Biochemist: What is the target, and where does the nanobody sit on it?

The target sequence: MSNFDVFLSDCPARTTLGLIGNTWVAVVLVALGEQPRRYTALQARIGGISKKMLTQTLRDLERHGLVARPADHRYHLTELGRSLLDPIGALVRWAEEHTDELLDAQSVAR

The starting nanobody, numbered sequentially rather than by an antibody scheme: QVQLQESGGGLVQAGGSLRLSCAASGSDFSDGSMGWYRQAPGKQREFVAISFKGELDYAGSVKGRFTISRDNAKNTVYLQMNSLEPEDTAVYYCNVFDKFRNYWGQGTQVTVSA

The predicted pose of the binder on its target:
Amino acid sequence: MSNFDVFLSDCPARTTLGLIGNTWVAVVLVALGEQPRRYTALQARIGGISKKMLTQTLRDLERHGLVARPADHRYHLTELGRSLLDPIGALVRWAEEHTDELLDAQSVAR
Amino acid sequence: QVQLQESGGGLVQAGGSLRLSCAASGSDFSDGSMGWYRQAPGKQREFVAISFKGELDYAGSVKGRFTISRDNAKNTVYLQMNSLEPEDTAVYYCNVFDKFRNYWGQGTQVTVSA
Repeated sequence: MSNFDVFLSDCPARTTLGLIGNTWVAVVLVALGEQPRRYTALQARIGGISKKMLTQTLRDLERHGLVARPADHRYHLTELGRSLLDPIGALVRWAEEHTDELLDAQSVAR
Repeated sequence: QVQLQESGGGLVQAGGSLRLSCAASGSDFSDGSMGWYRQAPGKQREFVAISFKGELDYAGSVKGRFTISRDNAKNTVYLQMNSLEPEDTAVYYCNVFDKFRNYWGQGTQVTVSA
């Protein structure tokens, strides 16, 4: 039986953790959680993302089956991609709730 | 506690119409995405229509036949389905995405007979 132990160097779950640990991956998934979007609408929604980074992020998400683009040129979440909104949303909510504490910790570190 | 309750499904002949409703409770979703997905037997759940901050969007296969609307005072989203085809047969799910939380209803069956 396959043993999914995150502490093993060959654990398949590490690939998924690496993917969702990318800031642009998380933000693109959330933006598509709101609604399907054309490329230019995604870039406009996501402040600071370059075309190079958005293109690479979308390519990675499509490769992993999390995002699809039907003939109308709107990117949307697949069923698998939408299922990731729950764990990603939890991380985003945590980060937003603790931003002041994280910033305070940085200012104390000298 | 958030709950989504779909209603309005049923059996209808090809060319007919149905109106689906999804009433949300437990939170105000006026600023969130409310929409519809569907899953035919043996297929993956697919996007049908969504309403987000006054913007409406549709899957190409239903554009012109289906109309999404919402009543924020009732916390409810609707799907008017006209000119139904047998290929529209599926379980239709209400979906809400708001404040980084993703919610699903239990689904309502729509069956379109030839």

Structural biologist: It is an HxlR family transcriptional regulator from Actinomycetes. The site spans helical stretches around its Val30 to Glu34 and Glu79 to Glu96, plus nearby loops. Every structure and binding outcome here is predicted, not measured. Edited positions belong to the nanobody, and the residues they contact to the target.

Biochemist: What does p.Phe97Tyr + p.Phe100Tyr do in CDR3?

Structural biologist: It is expected to help, and becomes the incumbent. Tyr97 still rests against target Gly33, Glu34 and Leu85, though it leaves Val30. Tyr100 keeps the ring against Val30, Gly89 and Val92 and adds a hydrogen bond to Glu96. Its hydroxyl plausibly suits that carboxylate, but neither edit is tested alone.

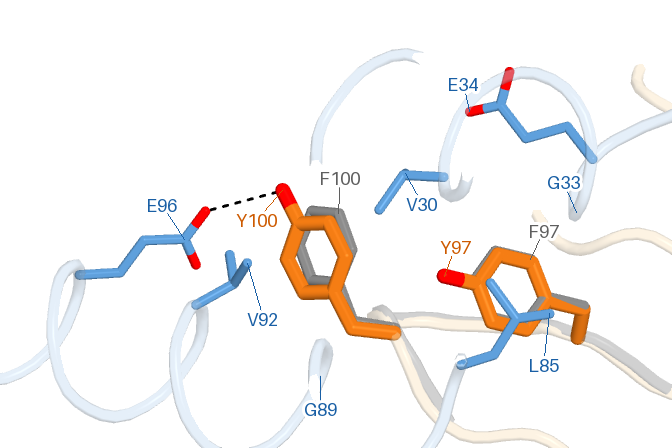
Edits p.Phe97Tyr + p.Phe100Tyr, with old side chains gray, new ones orange, and target residues including Val30, Leu85 and Glu96 blue. The close-ups each come from a single predicted structure, whose polar contacts are dashed; the text goes by what most predictions agree on, which may be fewer bonds.

Biochemist: And p.Arg101Lys + p.Asn102Asp, in the same loop?

Structural biologist: Predicted binding is sharply reduced. The nanobody adopts a different pose. Lys101 loses the arginine's contact with target Arg93, while Asp102 gives up Arg82, Leu85 and Asp86 for a salt bridge with Arg74, near the like-charged Asp72.

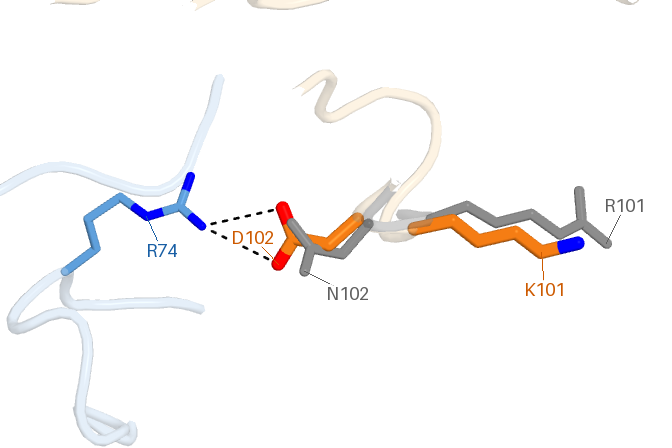
Edits p.Arg101Lys + p.Asn102Asp with target Arg74, the old binder laid onto the new pose.

Biochemist: What about p.Asp57Thr + p.Asn102Glu?

Structural biologist: This candidate scores above the incumbent and replaces it. In CDR2, Thr57 trades a salt bridge with target Arg74 for a hydrogen bond to Gln35. Glu102 turns the asparagine's hydrogen bond with Arg82 into a salt bridge, which may outweigh its lost backbone bond to Asp86.

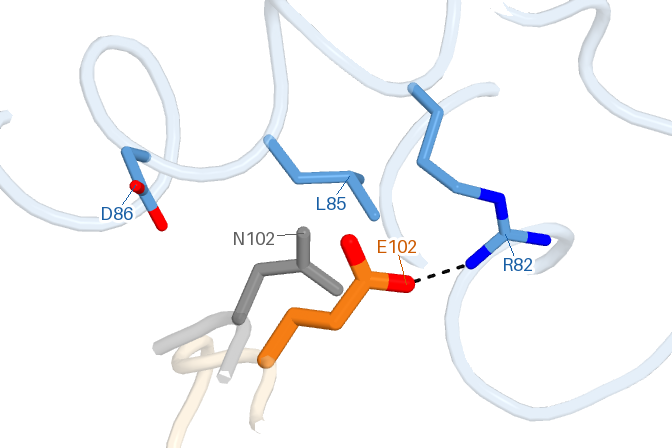
Edit p.Asn102Glu with target Arg82, Leu85 and Asp86.

Biochemist: How does p.Ser33Gly + p.Phe52Tyr + p.Tyr100His fare?

Structural biologist: It is expected to hurt badly. In the incumbent, CDR1's Ser33 and CDR2's Phe52 meet target Glu34, and Tyr100 bonds to Glu96. The candidate cannot be placed reliably, so contacts cannot identify the cause.

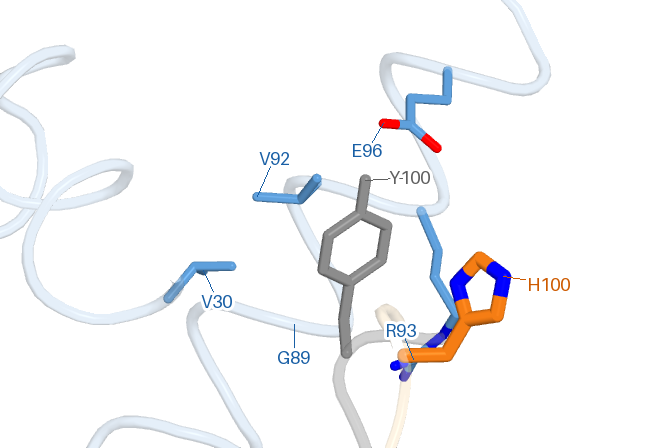
Edit p.Tyr100His laid onto the earlier pose, with target Val30, Val92 and Glu96.

Biochemist: And p.Ser33Lys + p.Tyr100Met?

Structural biologist: The predicted effect is negative. Lys33 bonds to the backbone of target Gly33 instead of Glu34 and brings positive charge near Arg82. Met100 keeps the nonpolar contacts with Val30 and Val92 but loses Glu96. Either the repulsion or the lost bond could matter.

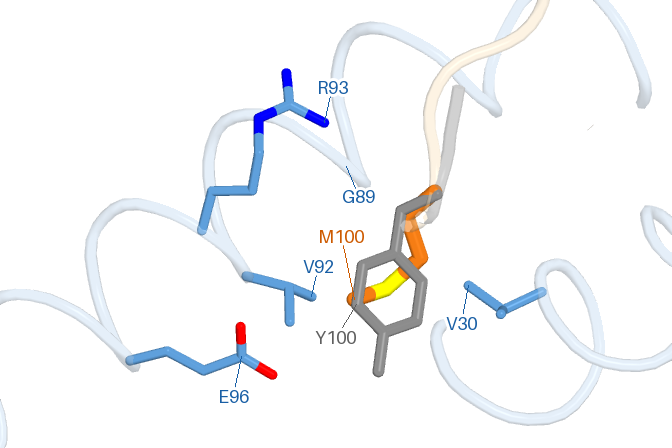
Edit p.Tyr100Met with target Val30, Val92 and Glu96.

Biochemist: What happens with p.Phe52Val + p.Lys99Thr + p.Arg101Gly?

Structural biologist: It scores far below the incumbent. The edits remove a ring lying against target Glu34 and Gln35 and long side chains near Arg93. No dependable pose emerges, leaving the reason open.

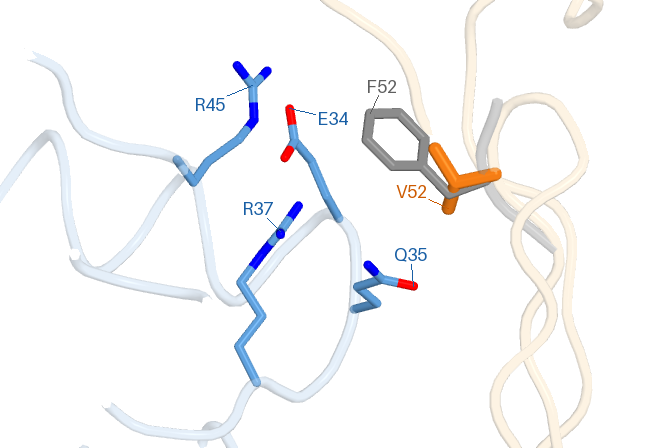
Edit p.Phe52Val laid onto the earlier pose, with target Glu34 and Gln35.

Biochemist: And p.Ser33Gly + p.Tyr97Phe?

Structural biologist: Predicted binding is greatly reduced. Phe97 keeps the tyrosine's neighbours and adds target Val30, whereas glycine loses the serine's hydrogen bond to the Glu34 backbone. That suggests the serine matters, without isolating it.

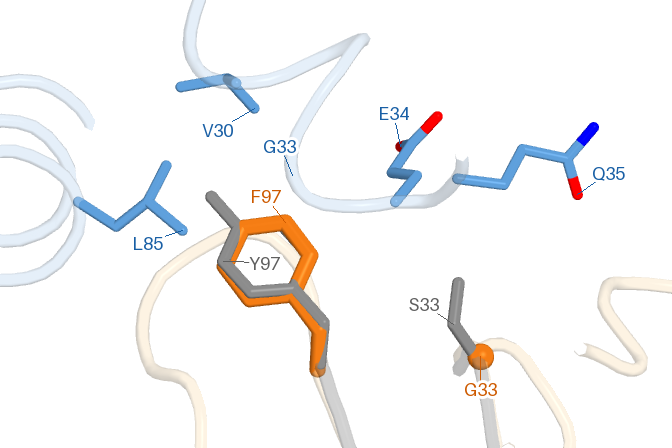
Edits p.Ser33Gly + p.Tyr97Phe with target Val30, Glu34 and Leu85.

Biochemist: What of p.Ile50Thr + p.Glu55Asp + p.Glu102Asp?

Structural biologist: Predicted binding is improved, and all three edits carry forward. In CDR2, Thr50 only grazes target Gln35, where isoleucine packs, and Asp55 preserves the hydrogen bond to it. Asp102 keeps the Arg82 salt bridge and regains the backbone bond to Asp86, so the shorter acid may seat CDR3 better. Its earlier poor showing came in another background, alongside Lys101.

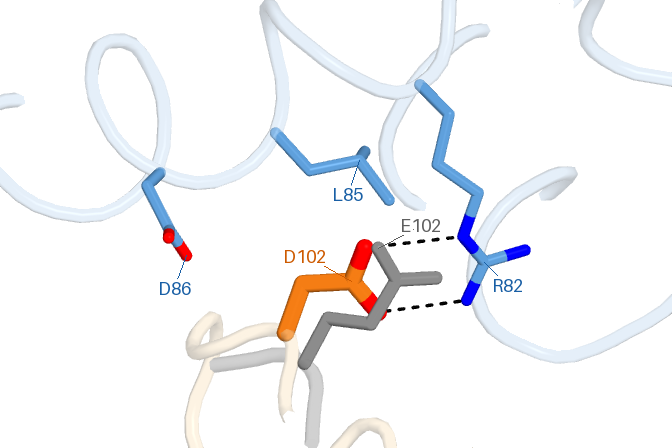
Edit p.Glu102Asp with target Arg82, Leu85 and Asp86.

Biochemist: How about p.Thr57His + p.Tyr100Asn + p.Asp102Asn?

Structural biologist: The predicted effect is strongly negative. His57 gains hydrogen bonds to target Gln35 and Arg74, but apparently these cannot offset the losses: Asn100 leaves Val30, Gly89 and Glu96, and neutral Asn102 offers Arg82 a hydrogen bond in place of a salt bridge.

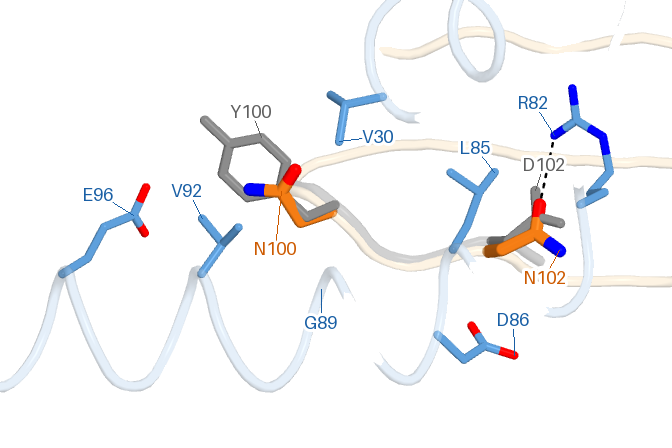
Edits p.Tyr100Asn + p.Asp102Asn with target Arg82, Val92 and Glu96.

Biochemist: And p.Thr57Asp + p.Tyr100Val?

Structural biologist: This pair is expected to hurt considerably. Asp57 restores the salt bridge to target Arg74, but Val100 touches only Arg93. Valine seems too short to span from Val30 to Glu96 as tyrosine does.

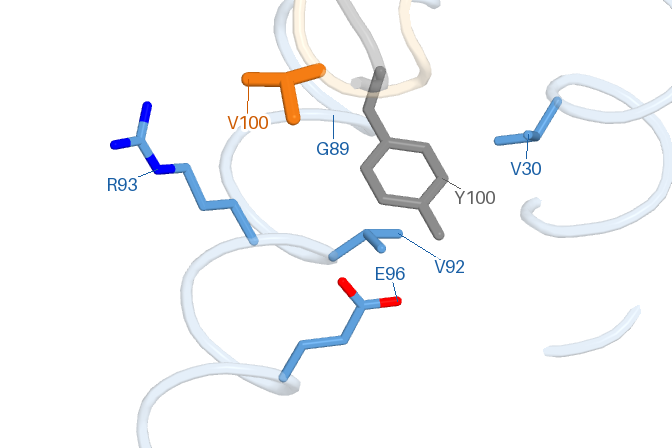
Edit p.Tyr100Val with target Val30, Arg93 and Glu96.

Biochemist: What does p.Ser33Thr + p.Phe52Pro + p.Asp55Glu do?

Structural biologist: It scores below the incumbent. The new residues merely brush target Glu34 or Gln35, losing the hydrogen bonds of Ser33 and Asp55 and the packing of Phe52. New backbone bonds elsewhere, to Arg74 and Arg93, apparently do not compensate.

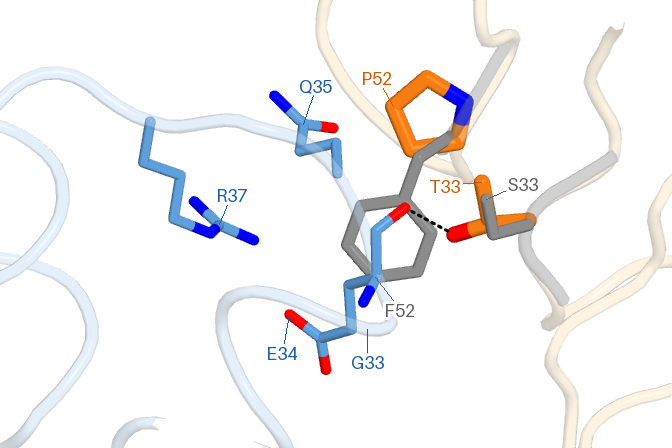
Edits p.Ser33Thr + p.Phe52Pro with target Glu34 and Gln35.

Biochemist: And p.Phe52Asn + p.Thr57Asp + p.Tyr100Val?

Structural biologist: Predicted binding is reduced. Asp57 again pairs with target Arg74, and Val100 again loses Val30, Val92 and Glu96. Asn52 replaces ring packing with a hydrogen bond to Gln35. The drop is smaller than without that edit, so position 52 may not strictly need a ring.

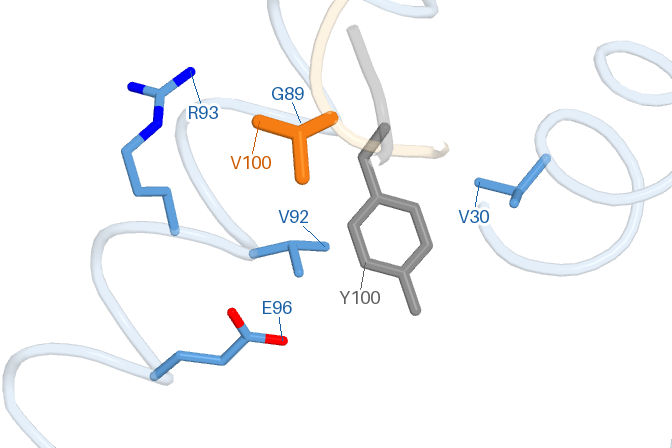
Edit p.Tyr100Val with target Gly89, Val92 and Arg93.

Biochemist: What about p.Phe52Ser + p.Tyr97Gln?

Structural biologist: That candidate scores far below the incumbent. Ser52 hardly reaches target Glu34 and Gln35, and Gln97 only skims Gly33, Glu34 and Leu85. The pose shifts and the nanobody's Tyr100 leaves Val30, suggesting that one or both lost rings help position it.

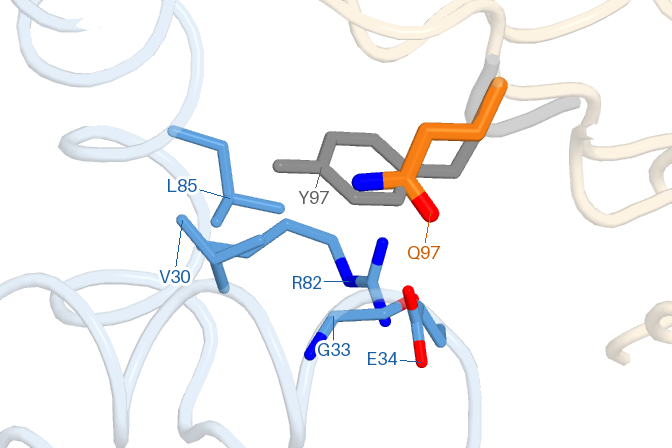
Edit p.Tyr97Gln with target Gly33, Glu34 and Leu85.

Biochemist: And p.Ser33Gly + p.Tyr100Asp + p.Asp102Gly?

Structural biologist: A large negative effect is predicted. Asp100 forms a salt bridge with target Arg93 but surrenders the ring's packing. The glycines lose the bond to the Glu34 backbone and the Arg82 salt bridge, probably more than the new charge pair repays.

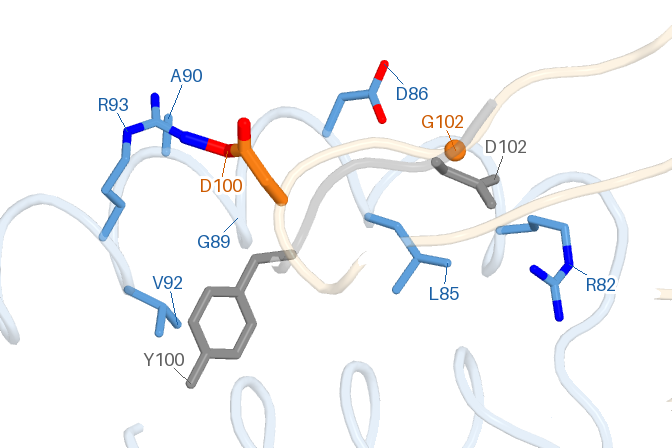
Edits p.Tyr100Asp + p.Asp102Gly with target Arg82, Asp86 and Arg93.

Biochemist: How does p.Tyr97Pro + p.Tyr100Ile fare?

Structural biologist: It is expected to hurt severely. Of the tyrosines' broad footprint, Pro97 retains only target Gly33 and Ile100 only Arg93. Although the nanobody's Lys99 gains a salt bridge to Glu96, these smaller nonpolar residues seem poor substitutes for aromatic rings.

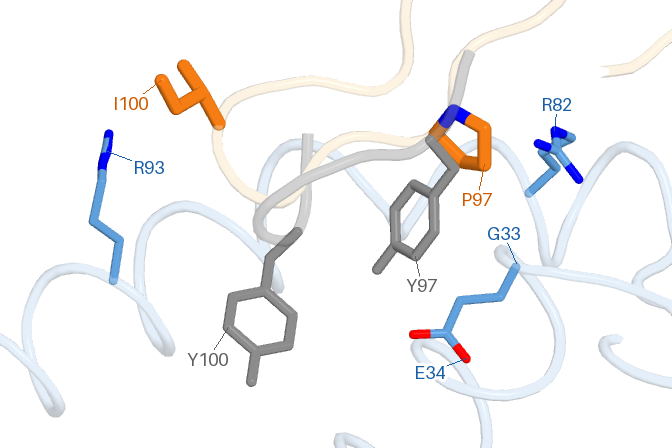
Edits p.Tyr97Pro + p.Tyr100Ile with target Gly33 and Arg93, the old binder laid onto the new pose.

Biochemist: And p.Thr50Ile + p.Asp55Glu + p.Tyr100Val?

Structural biologist: The predicted effect is negative. Ile50 regains its packing against target Gln35, and Glu55 keeps the hydrogen bond there. Both appear in earlier incumbents, so suspicion falls on Val100, which touches Arg93 alone.

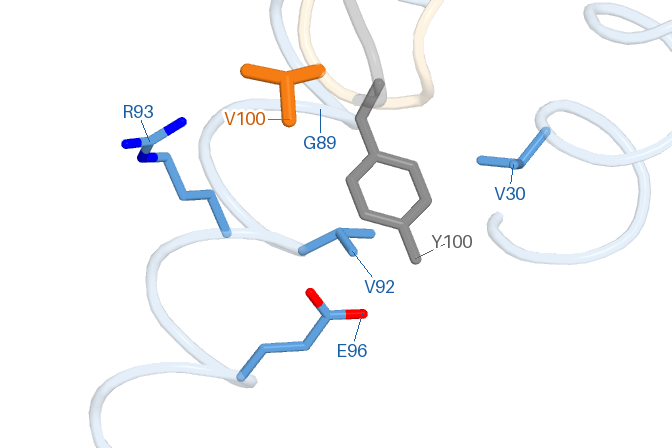
Edit p.Tyr100Val with target Val30, Val92 and Arg93.

Biochemist: What happens with p.Lys99Ser + p.Asp102Tyr?

Structural biologist: Predicted binding is much reduced. Position 99 stays at the fringe of target Arg93. Tyr102 still lies against Arg82 and Leu85 but cannot form the salt bridge, and the nanobody's Tyr37, Asn95 and Trp104 lose their hydrogen bonds or packing with Arg82. A bulky neutral ring appears to disrupt that network.

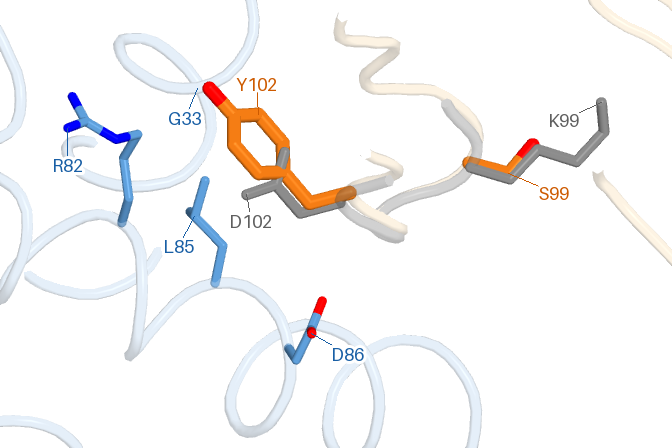
Edits p.Lys99Ser + p.Asp102Tyr with target Arg82, Leu85 and Asp86.

Biochemist: And p.Thr57Leu + p.Tyr97Trp?

Structural biologist: Predicted binding is essentially unchanged, so the incumbent stays. Leu57 adds contact with target Pro36, and Trp97 keeps the tyrosine's neighbours while bonding to the Val30 backbone. The nanobody's Tyr100 loses Val30 and Gly89, however, so gains and losses may cancel.

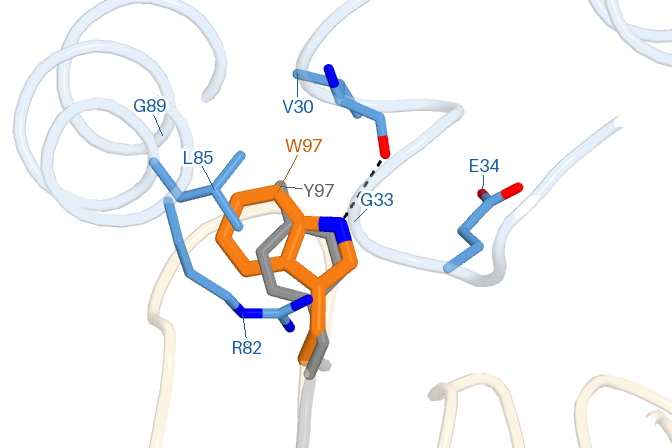
Edit p.Tyr97Trp with target Val30, Glu34 and Leu85.

Biochemist: What about p.Phe52Tyr + p.Tyr97Val?

Structural biologist: It scores far below the incumbent. Tyr52 retains the ring's contacts and adds a hydrogen bond to the target's Arg45. Val97 loses Val30 and Leu85, which seems the likelier cause.

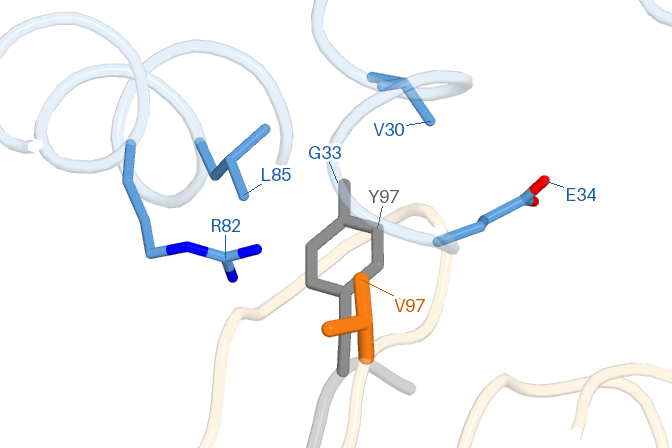
Edit p.Tyr97Val with target Val30, Glu34 and Leu85.

Biochemist: Which design comes out best overall?

Structural biologist: The one carrying p.Ile50Thr + p.Glu55Asp + p.Asp57Thr + p.Phe97Tyr + p.Phe100Tyr + p.Asn102Asp. Its predicted binding is greatly improved over the start, and its interface is modelled with confidence.

Its sequence: QVQLQESGGGLVQAGGSLRLSCAASGSDFSDGSMGWYRQAPGKQREFVATSFKGDLTYAGSVKGRFTISRDNAKNTVYLQMNSLEPEDTAVYYCNVYDKYRDYWGQGTQVTVSA

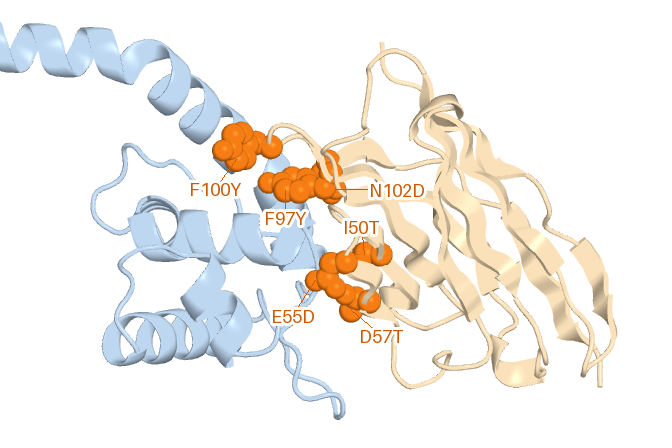
The whole final complex, with the target pale blue, the binder pale orange, and side chains that differ from the start as orange spheres.

Biochemist: So what does this target want from a binder?

Structural biologist: The edits come in groups, so individual preferences are inferences, but the predictions favor aromatic rings and an acid in CDR3. Position 97 suits tyrosine, or perhaps tryptophan, covering target Val30, Gly33, Glu34 and Leu85. Position 100 suits tyrosine, which lies across Val30, Gly89 and Val92 and bonds to Glu96. Position 102 suits aspartate or glutamate facing Arg82, supported by the nanobody's Tyr37, Asn95 and Trp104.

Outside CDR3, the predictions favor serine at 33 against the target's Glu34 backbone, phenylalanine at 52, and a hydrogen bond from 55 to Gln35, while 50 and 57 look more permissive. They disfavor small or aliphatic replacements for the CDR3 rings, loss of the acid at 102, and glycine or lysine at 33, even when a new salt bridge appears elsewhere.